Questions on a nanobody and the pocket of a peptidylprolyl isomerase

An aspartate is the most distinctive residue of this site: an acid among aromatic and aliphatic neighbours, with an arginine close by. The target is a peptidylprolyl isomerase, an enzyme that speeds the cis-trans flip of peptide bonds before proline. The binder is a nanobody, numbered here sequentially along its chain, as is the target. Every structure and every verdict on binding below is computed; none is measured in a laboratory.

Target sequence: MFRTSITRIARFNQLTPSISTIRPFSQTVARMTIPSLPGLQVEVTQEGSGVETKRGDTIDVHYTGTLTDGKKFDSSRDRNSPLTFTVGSGQVIKGWDEGLLGMKVGEKRILTIAPALGYGARGVGGVIPPNATLIFDTELVAIK

Starting nanobody: EVQLVESGGGLVQAGGSLRLSCVASGIFPTLGFMAWYRQPPGNERDWVATISDGGIEYADSVKGRFTVSRDNAKNTLYLQMNSLEPEDTATYYCWDAIQPIWGQGTLVTVSS

The aspartate is Asp74 and the arginine Arg79. Each design below alters the incumbent, the best version so far, which at first is the starting nanobody.

What happens when F33V in CDR1 joins S52F and D53N in CDR2? Predicted affinity is much lower, and the incumbent stays. The binder's Phe33 packs on target residues Phe73, Asp74, Val124, Val127 and Ile128; Val33 keeps only Asp74. Phe52 gains Val127, while Asn53 swaps a salt bridge with the target's Arg79 for a hydrogen bond to Asp78. A likely reason is the lost aromatic bulk and charge pairing, though the three changes cannot be separated.

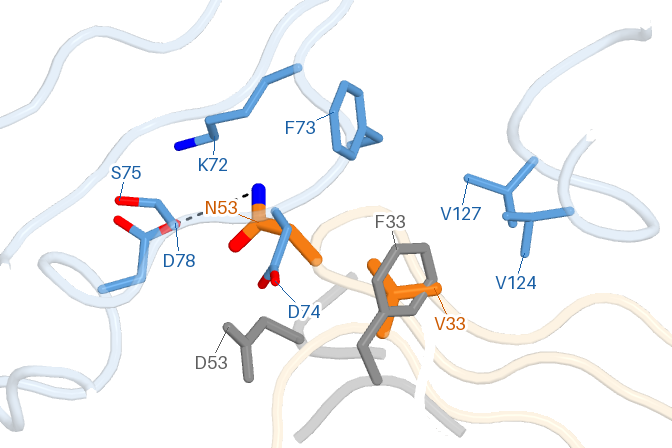
D53N and F33V near target residues Asp74, Asp78, Val124 and Val127, with the old side chains gray, the new ones orange and the target's residues blue. Only one of the repeated predictions is pictured each time, with dashes for its possible hydrogen bonds; some don't hold up in repeat predictions, and the text doesn't count them.

Can CDR3 take a far larger side chain through A97W? This design is predicted to impair binding severely, so the incumbent stands. Ala97 packs on the target's Tyr119, and its backbone hydrogen-bonds there. Trp97 keeps both contacts and adds Tyr63 and Phe136, but the binder's Gln99 loses its backbone pairing with the target's Val92 and Ile93. Perhaps the indole is simply too big to fit without disturbing the loop.

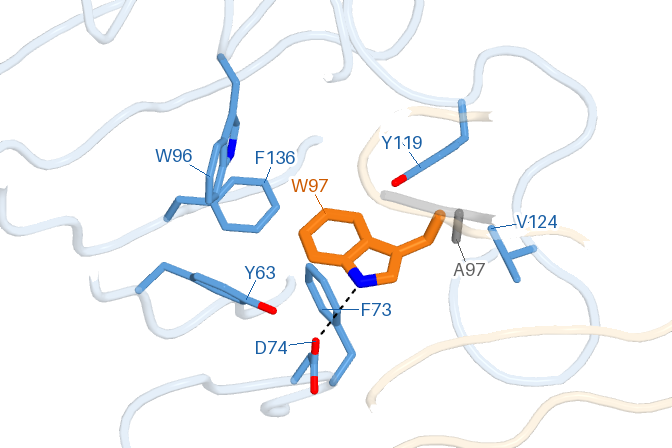
A97W beside target residues Tyr63, Tyr119 and Phe136.

What does F28L do at the edge of CDR1? Predicted affinity is about level, and the incumbent is kept. Phe28 packs on the target's Thr58 and Thr84; Leu28 holds only Thr84, and the binder's Asp53 no longer packs on Arg79. The smaller side chain probably reaches less of the surface, at little predicted cost.

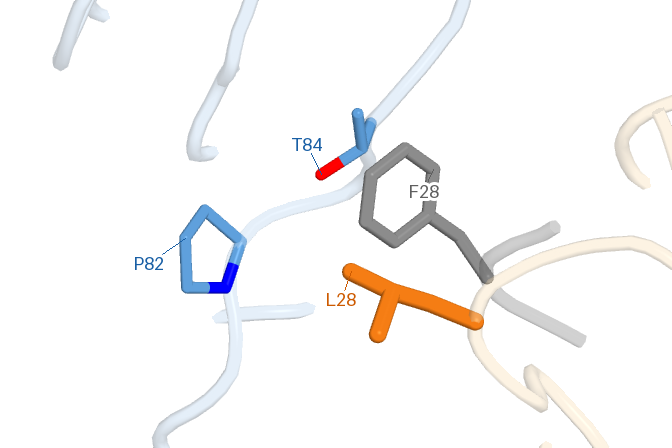
F28L near target residues Pro82 and Thr84, with the old binder laid onto the new pose.

And if the same residue becomes a branched aliphatic, F28I? Again the prediction barely moves, and the incumbent remains. Ile28 has no steady contact with the target, but the neighbouring Ile27 now packs on Thr84 and the binder's Pro100 on Val92. These gains may offset what Phe28 gave up, which would suit a peripheral position.

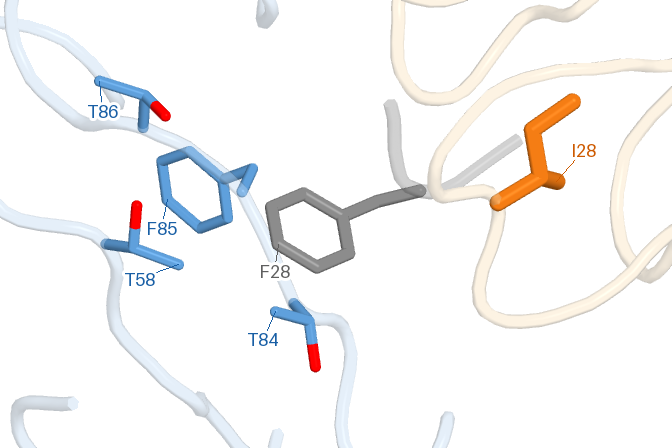
F28I near target residues Thr58, Thr84 and Phe85.

Gly32, in CDR1, has no side chain and makes only slight contact with the target's Asp74 and Arg79. Does G32Q put the space to use? Binding is expected to be roughly unchanged, so the incumbent holds. Gln32 does pack on Arg79, and the binder's Phe28 picks up Phe85. The contacts do not show why these additions bring no predicted gain.

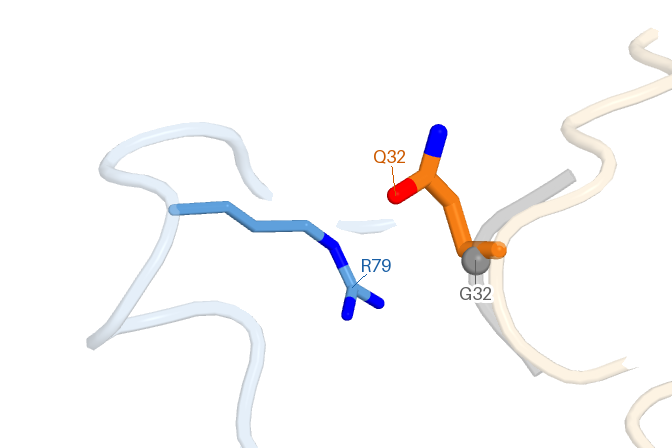
G32Q beside the target's Arg79.

What if the aromatic group moves from CDR1 to CDR3, with F33A, S52A and I98F together? Predicted affinity falls a long way, and the incumbent stays. Ala33 loses all of Phe33's packing and keeps a backbone hydrogen bond to the target's Asp74, while Ala52 packs on Asp74. Phe98 spreads from Leu83 to Tyr63, Trp96 and Phe136. The new aromatic contacts apparently do not make up for the lost ones, but no single change can be blamed.

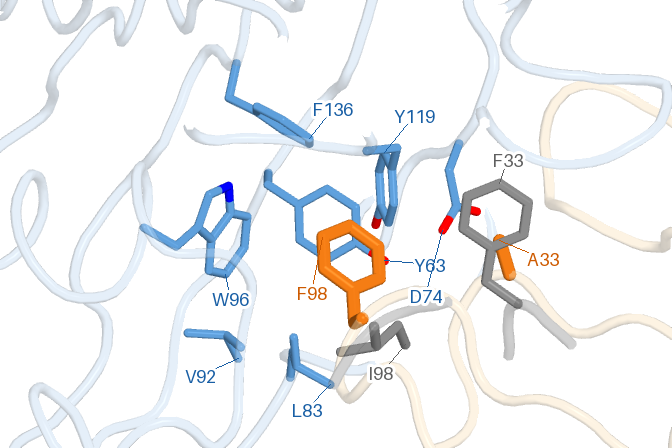
I98F and F33A near target residues Tyr63, Asp74, Leu83, Trp96 and Phe136.

How does CDR3 respond to I98N alone? This design is expected to hurt binding, so it is not carried forward. Ile98 packs on the target's Leu83, and so does Asn98. The contact survives in name, but a polar amide probably suits an aliphatic partner less well.

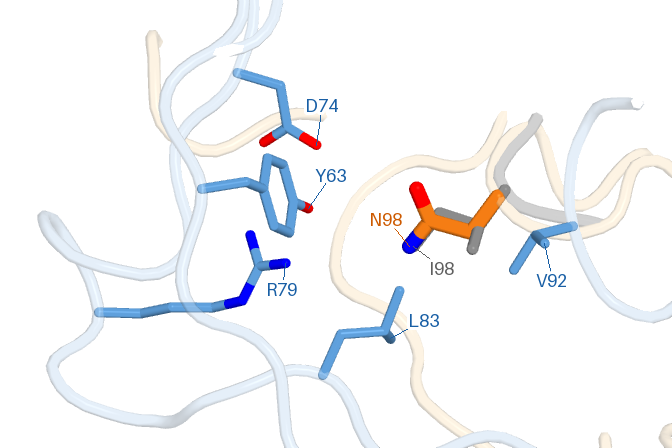
I98N near target residues Tyr63, Leu83 and Val92.

Does a shorter amide, G32N, serve CDR1 differently from glutamine? It is predicted to improve binding and becomes the new incumbent. Where Gly32 hardly touches the target, Asn32 packs on Arg79. Gln32 makes that same contact, so the contacts alone do not explain why asparagine ranks ahead.

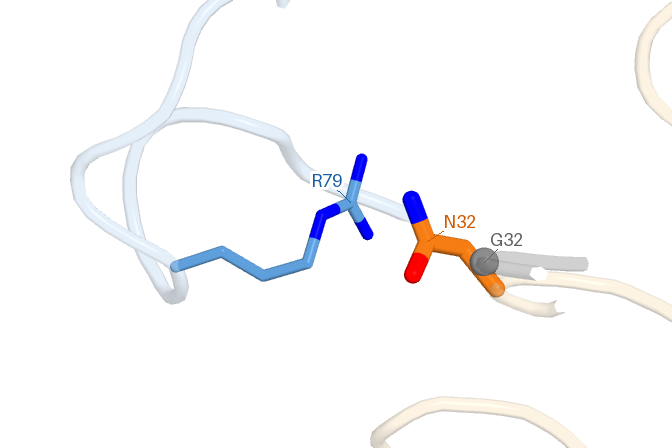
G32N beside the target's Arg79.

With Asn32 in place, what do F28Y, F33K and P100R do together? Predicted affinity drops sharply, and the incumbent is unchanged. Lys33 forms a salt bridge with the target's Asp74 and still packs on Tyr119 and Val124. Arg100 hydrogen-bonds to the backbone of Pro115, Ala116 and Gly118, but Tyr28 has no steady contact. The whole pose shifts, and the binder's Tyr37 and Trp47 lose their hydrogen bonds to the backbone of Gly125. The new charge contacts seem not to repay that loss.

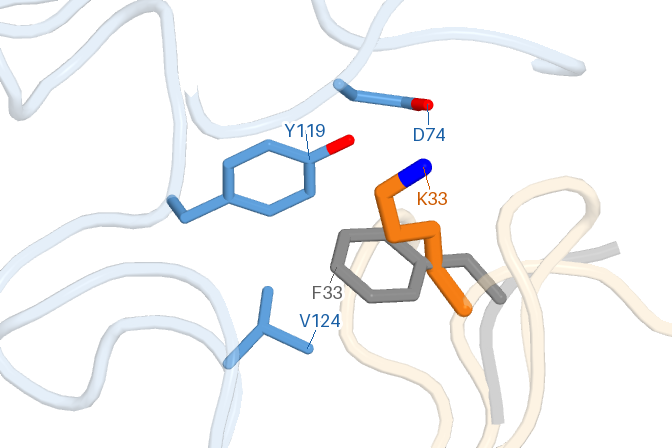
F33K near target residues Asp74, Tyr119 and Val124, with the old binder laid onto the new pose.

Is there room for an aliphatic side chain at position 52 of CDR2, through S52V? Predicted affinity is higher, and this design takes over as the incumbent. Ser52 has no steady contact with the target, whereas Val52 packs on Asp74. The likely benefit is modest extra bulk at a spot that serine leaves underused.

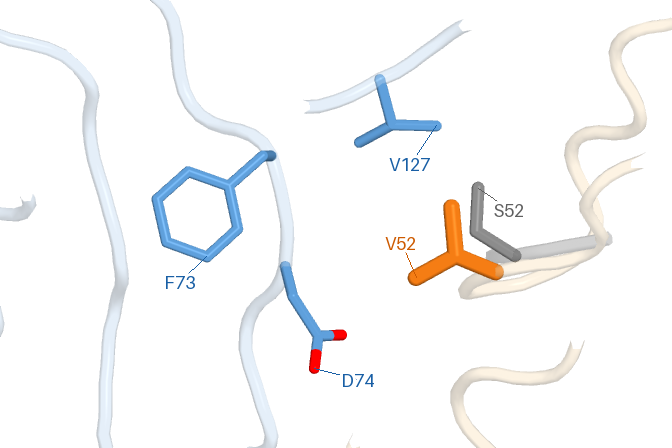
S52V near target residues Phe73, Asp74 and Val127.

What follows from F28D, F33Y and E57Y in one design? Binding is predicted to be greatly impaired, so the incumbent remains. Asp28 loses the target's Thr58 and Thr84, and Tyr33 keeps only Val127 of Phe33's partners. In CDR2, Glu57 packs on Gly126 and Tyr57 on Val127 instead. The binder's Asn32 also lets go of Arg79. Lost packing across CDR1 is a plausible cause, shared among the changes.

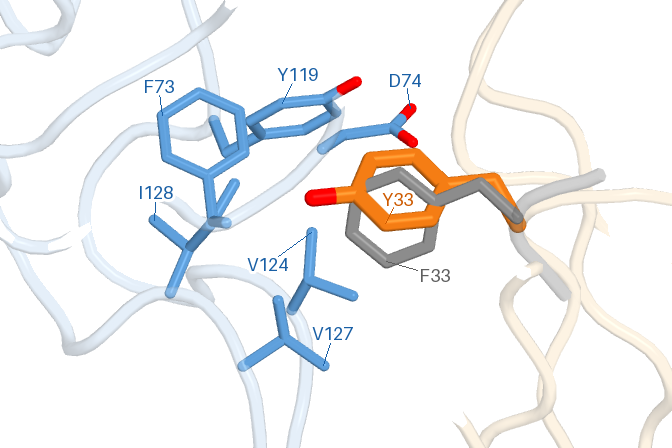
F33Y near target residues Asp74, Val124, Val127 and Ile128.

Could three tyrosines do better, with F33Y, T50Y and D53Y? This design is expected to hurt badly, and the incumbent stands. Before the changes, Phe33 packs in the pocket, Thr50 hydrogen-bonds to the backbone of the target's Gly125, and Asp53 pairs with Arg79. Afterwards the model settles on no trustworthy arrangement, so there are no new contacts from which to draw a reason.

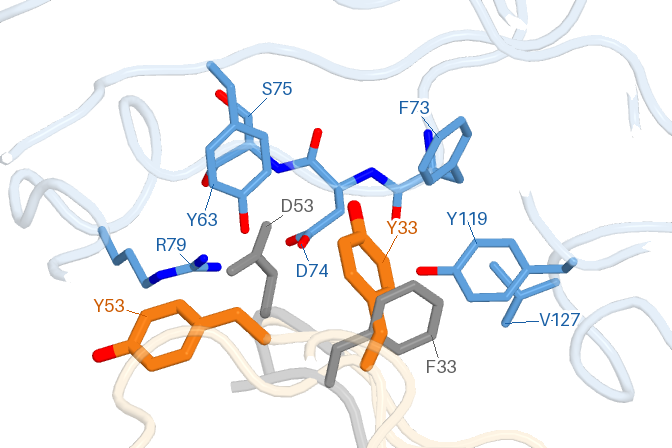
F33Y and D53Y near target residues Asp74, Arg79, Tyr119 and Val127, with the variant laid onto the earlier design's pose.

What of F33L combined with G55R and E57Y? Predicted affinity is essentially the same, so the incumbent is retained. Leu33 only grazes the target's Asp74, Tyr119 and Val124. Arg55, where glycine made no steady contact, hydrogen-bonds to the backbone of Phe73, and Tyr57 packs on Val127. Gains in CDR2 may balance the weaker packing of Leu33, though the design does not separate them.

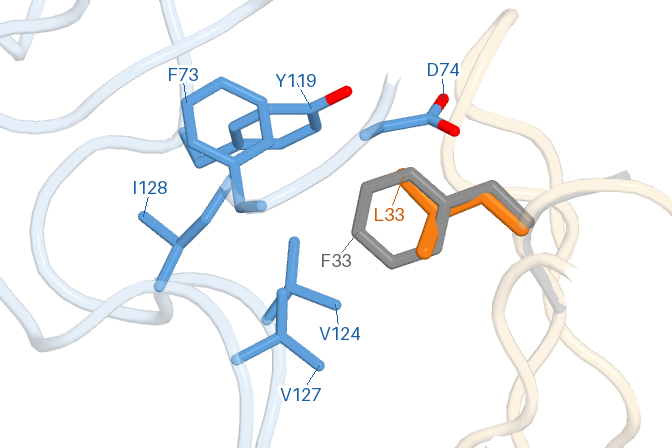
F33L near target residues Phe73, Asp74, Val124, Val127 and Ile128.

Does a large aromatic help at the end of CDR3, with P100W? Predicted affinity is lower, and the incumbent stays. Pro100 barely meets the target's Ile93, while Trp100 packs on both Ile93 and Tyr119. Yet Gln99 loses its backbone pairing with Val92 and Ile93, and Phe33 loses Ile128. The added bulk probably costs more contact nearby than it brings.

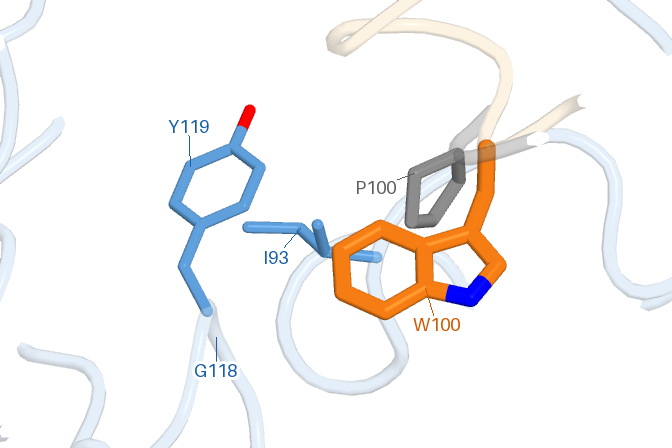
P100W near target residues Ile93, Gly118 and Tyr119.

What if CDR3 trades its tryptophan for a positive charge, W95R? The design is predicted to bind far less well, leaving the incumbent in place. Trp95 packs on the target's Tyr119 and Val124; Arg95 instead hydrogen-bonds to the backbone of Gly123. Gln99's backbone pairing is lost as well. One polar contact seems a poor substitute for a broad aromatic surface.

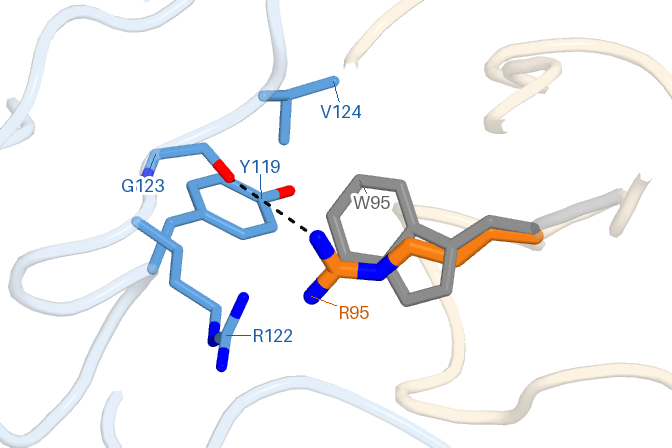
W95R near target residues Tyr119, Arg122, Gly123 and Val124.

Is any aliphatic good enough at position 98, as I98L would test? Predicted affinity is lower here too, and the incumbent is kept. Both Ile98 and Leu98 pack on the target's Leu83, so the contacts do not explain the drop. Polarity, then, cannot be the whole story at this position.

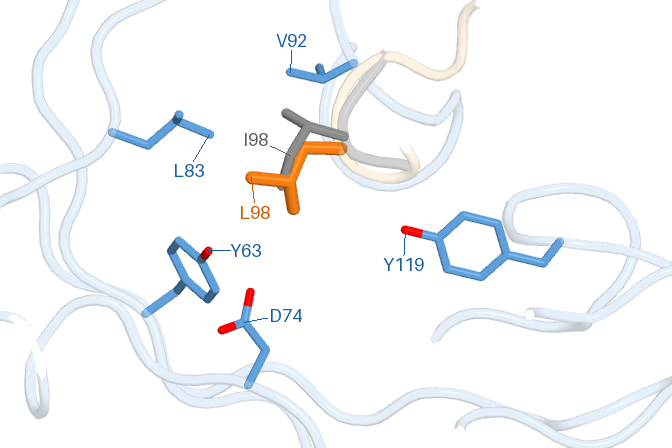
I98L near target residues Leu83, Val92 and Tyr119.

Can CDR1 be retuned with I27V, F28Y and F33Y? Predicted affinity is far lower, and the incumbent holds. Tyr33 packs on the target's Phe73, Asp74, Tyr119 and Val124 and hydrogen-bonds to Asp74. Tyr28 moves from Thr58 and Thr84 to Gln91, which Val27 hardly reaches. Meanwhile the binder's Asn32 loses Arg79 and Val52 loses Asp74. The new hydrogen bond apparently does not offset this rearrangement.

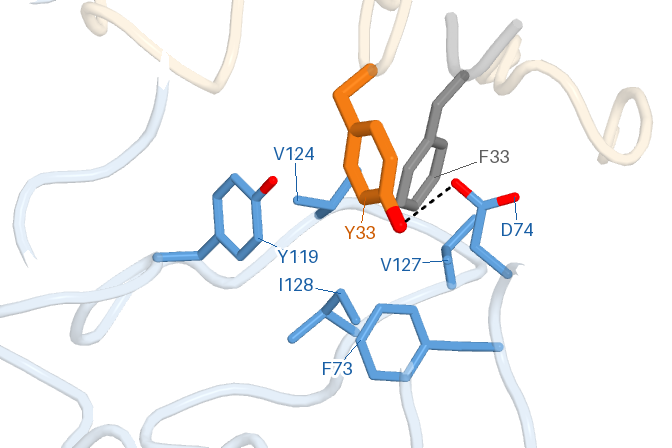
F33Y near target residues Phe73, Asp74, Tyr119 and Val124.

What do G55R, E57Y and Q99H do while Phe33 is left alone? Together they are predicted to improve binding, and the design becomes the incumbent. Arg55 hydrogen-bonds to the backbone of the target's Phe73, and Tyr57 moves from Gly126 to Val127. In CDR3, Gln99's backbone pairing with Val92 and Ile93 gives way to a hydrogen bond from the His99 side chain to the backbone of Gln91, and Pro100 packs on Val92. The extra polar reach of Arg55 may help, but credit belongs to the set.

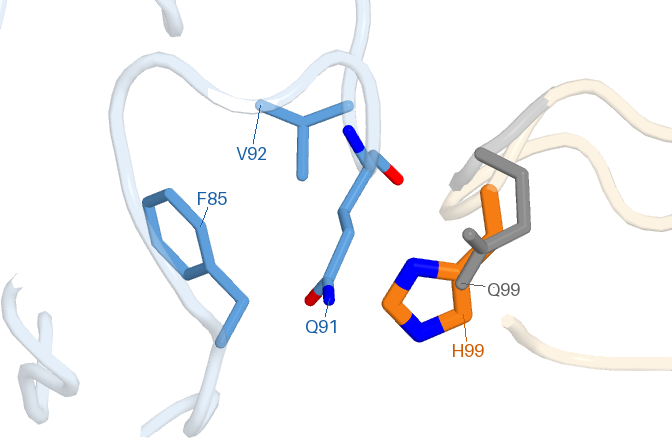
Q99H near target residues Phe85, Gln91 and Val92.

That last incumbent is the best design overall, carrying G32N, S52V, G55R, E57Y and Q99H, and its predicted affinity is far higher than the starting nanobody's.

Final nanobody: EVQLVESGGGLVQAGGSLRLSCVASGIFPTLNFMAWYRQPPGNERDWVATIVDGRIYYADSVKGRFTVSRDNAKNTLYLQMNSLEPEDTATYYCWDAIHPIWGQGTLVTVSS

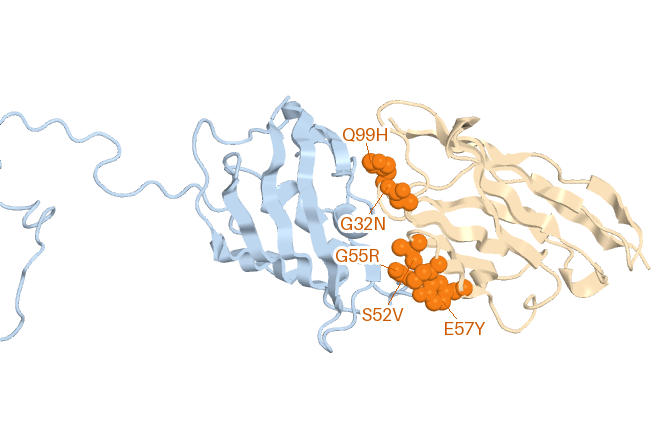
The whole final complex, with the target pale blue, the binder pale orange and the side chains that differ from the start shown as orange spheres.

So what does this target want from a binder? The predictions favor a large aromatic at position 33, set against the target's Phe73, Asp74, Val124, Val127 and Ile128. Phenylalanine is the safest choice: no replacement there ranks higher, though all were tried alongside other changes, and leucine held level in one such set. They also favor tryptophan at 95 against Tyr119 and Val124, where arginine alone is costly. Position 97 should stay small, and 98 should stay isoleucine, since asparagine and leucine each lower predicted affinity on their own.

Around the target's charged pair, the predictions favor asparagine at 32, valine at 52 and an acid at 53 to pair with Arg79. The case for the acid is less certain, because its replacements came only in groups. Arginine at 55, tyrosine at 57 and histidine at 99 are favored as a set. Position 28 is forgiving of leucine or isoleucine, while tyrosine and aspartate appear there only in much weaker combinations. Tyr37, Trp47 and Thr50 all reach the backbone of Gly125 and are best left alone, although the first two were never varied. What to avoid is bulk at 97 or 100, and any new contact that costs the binder its established packing.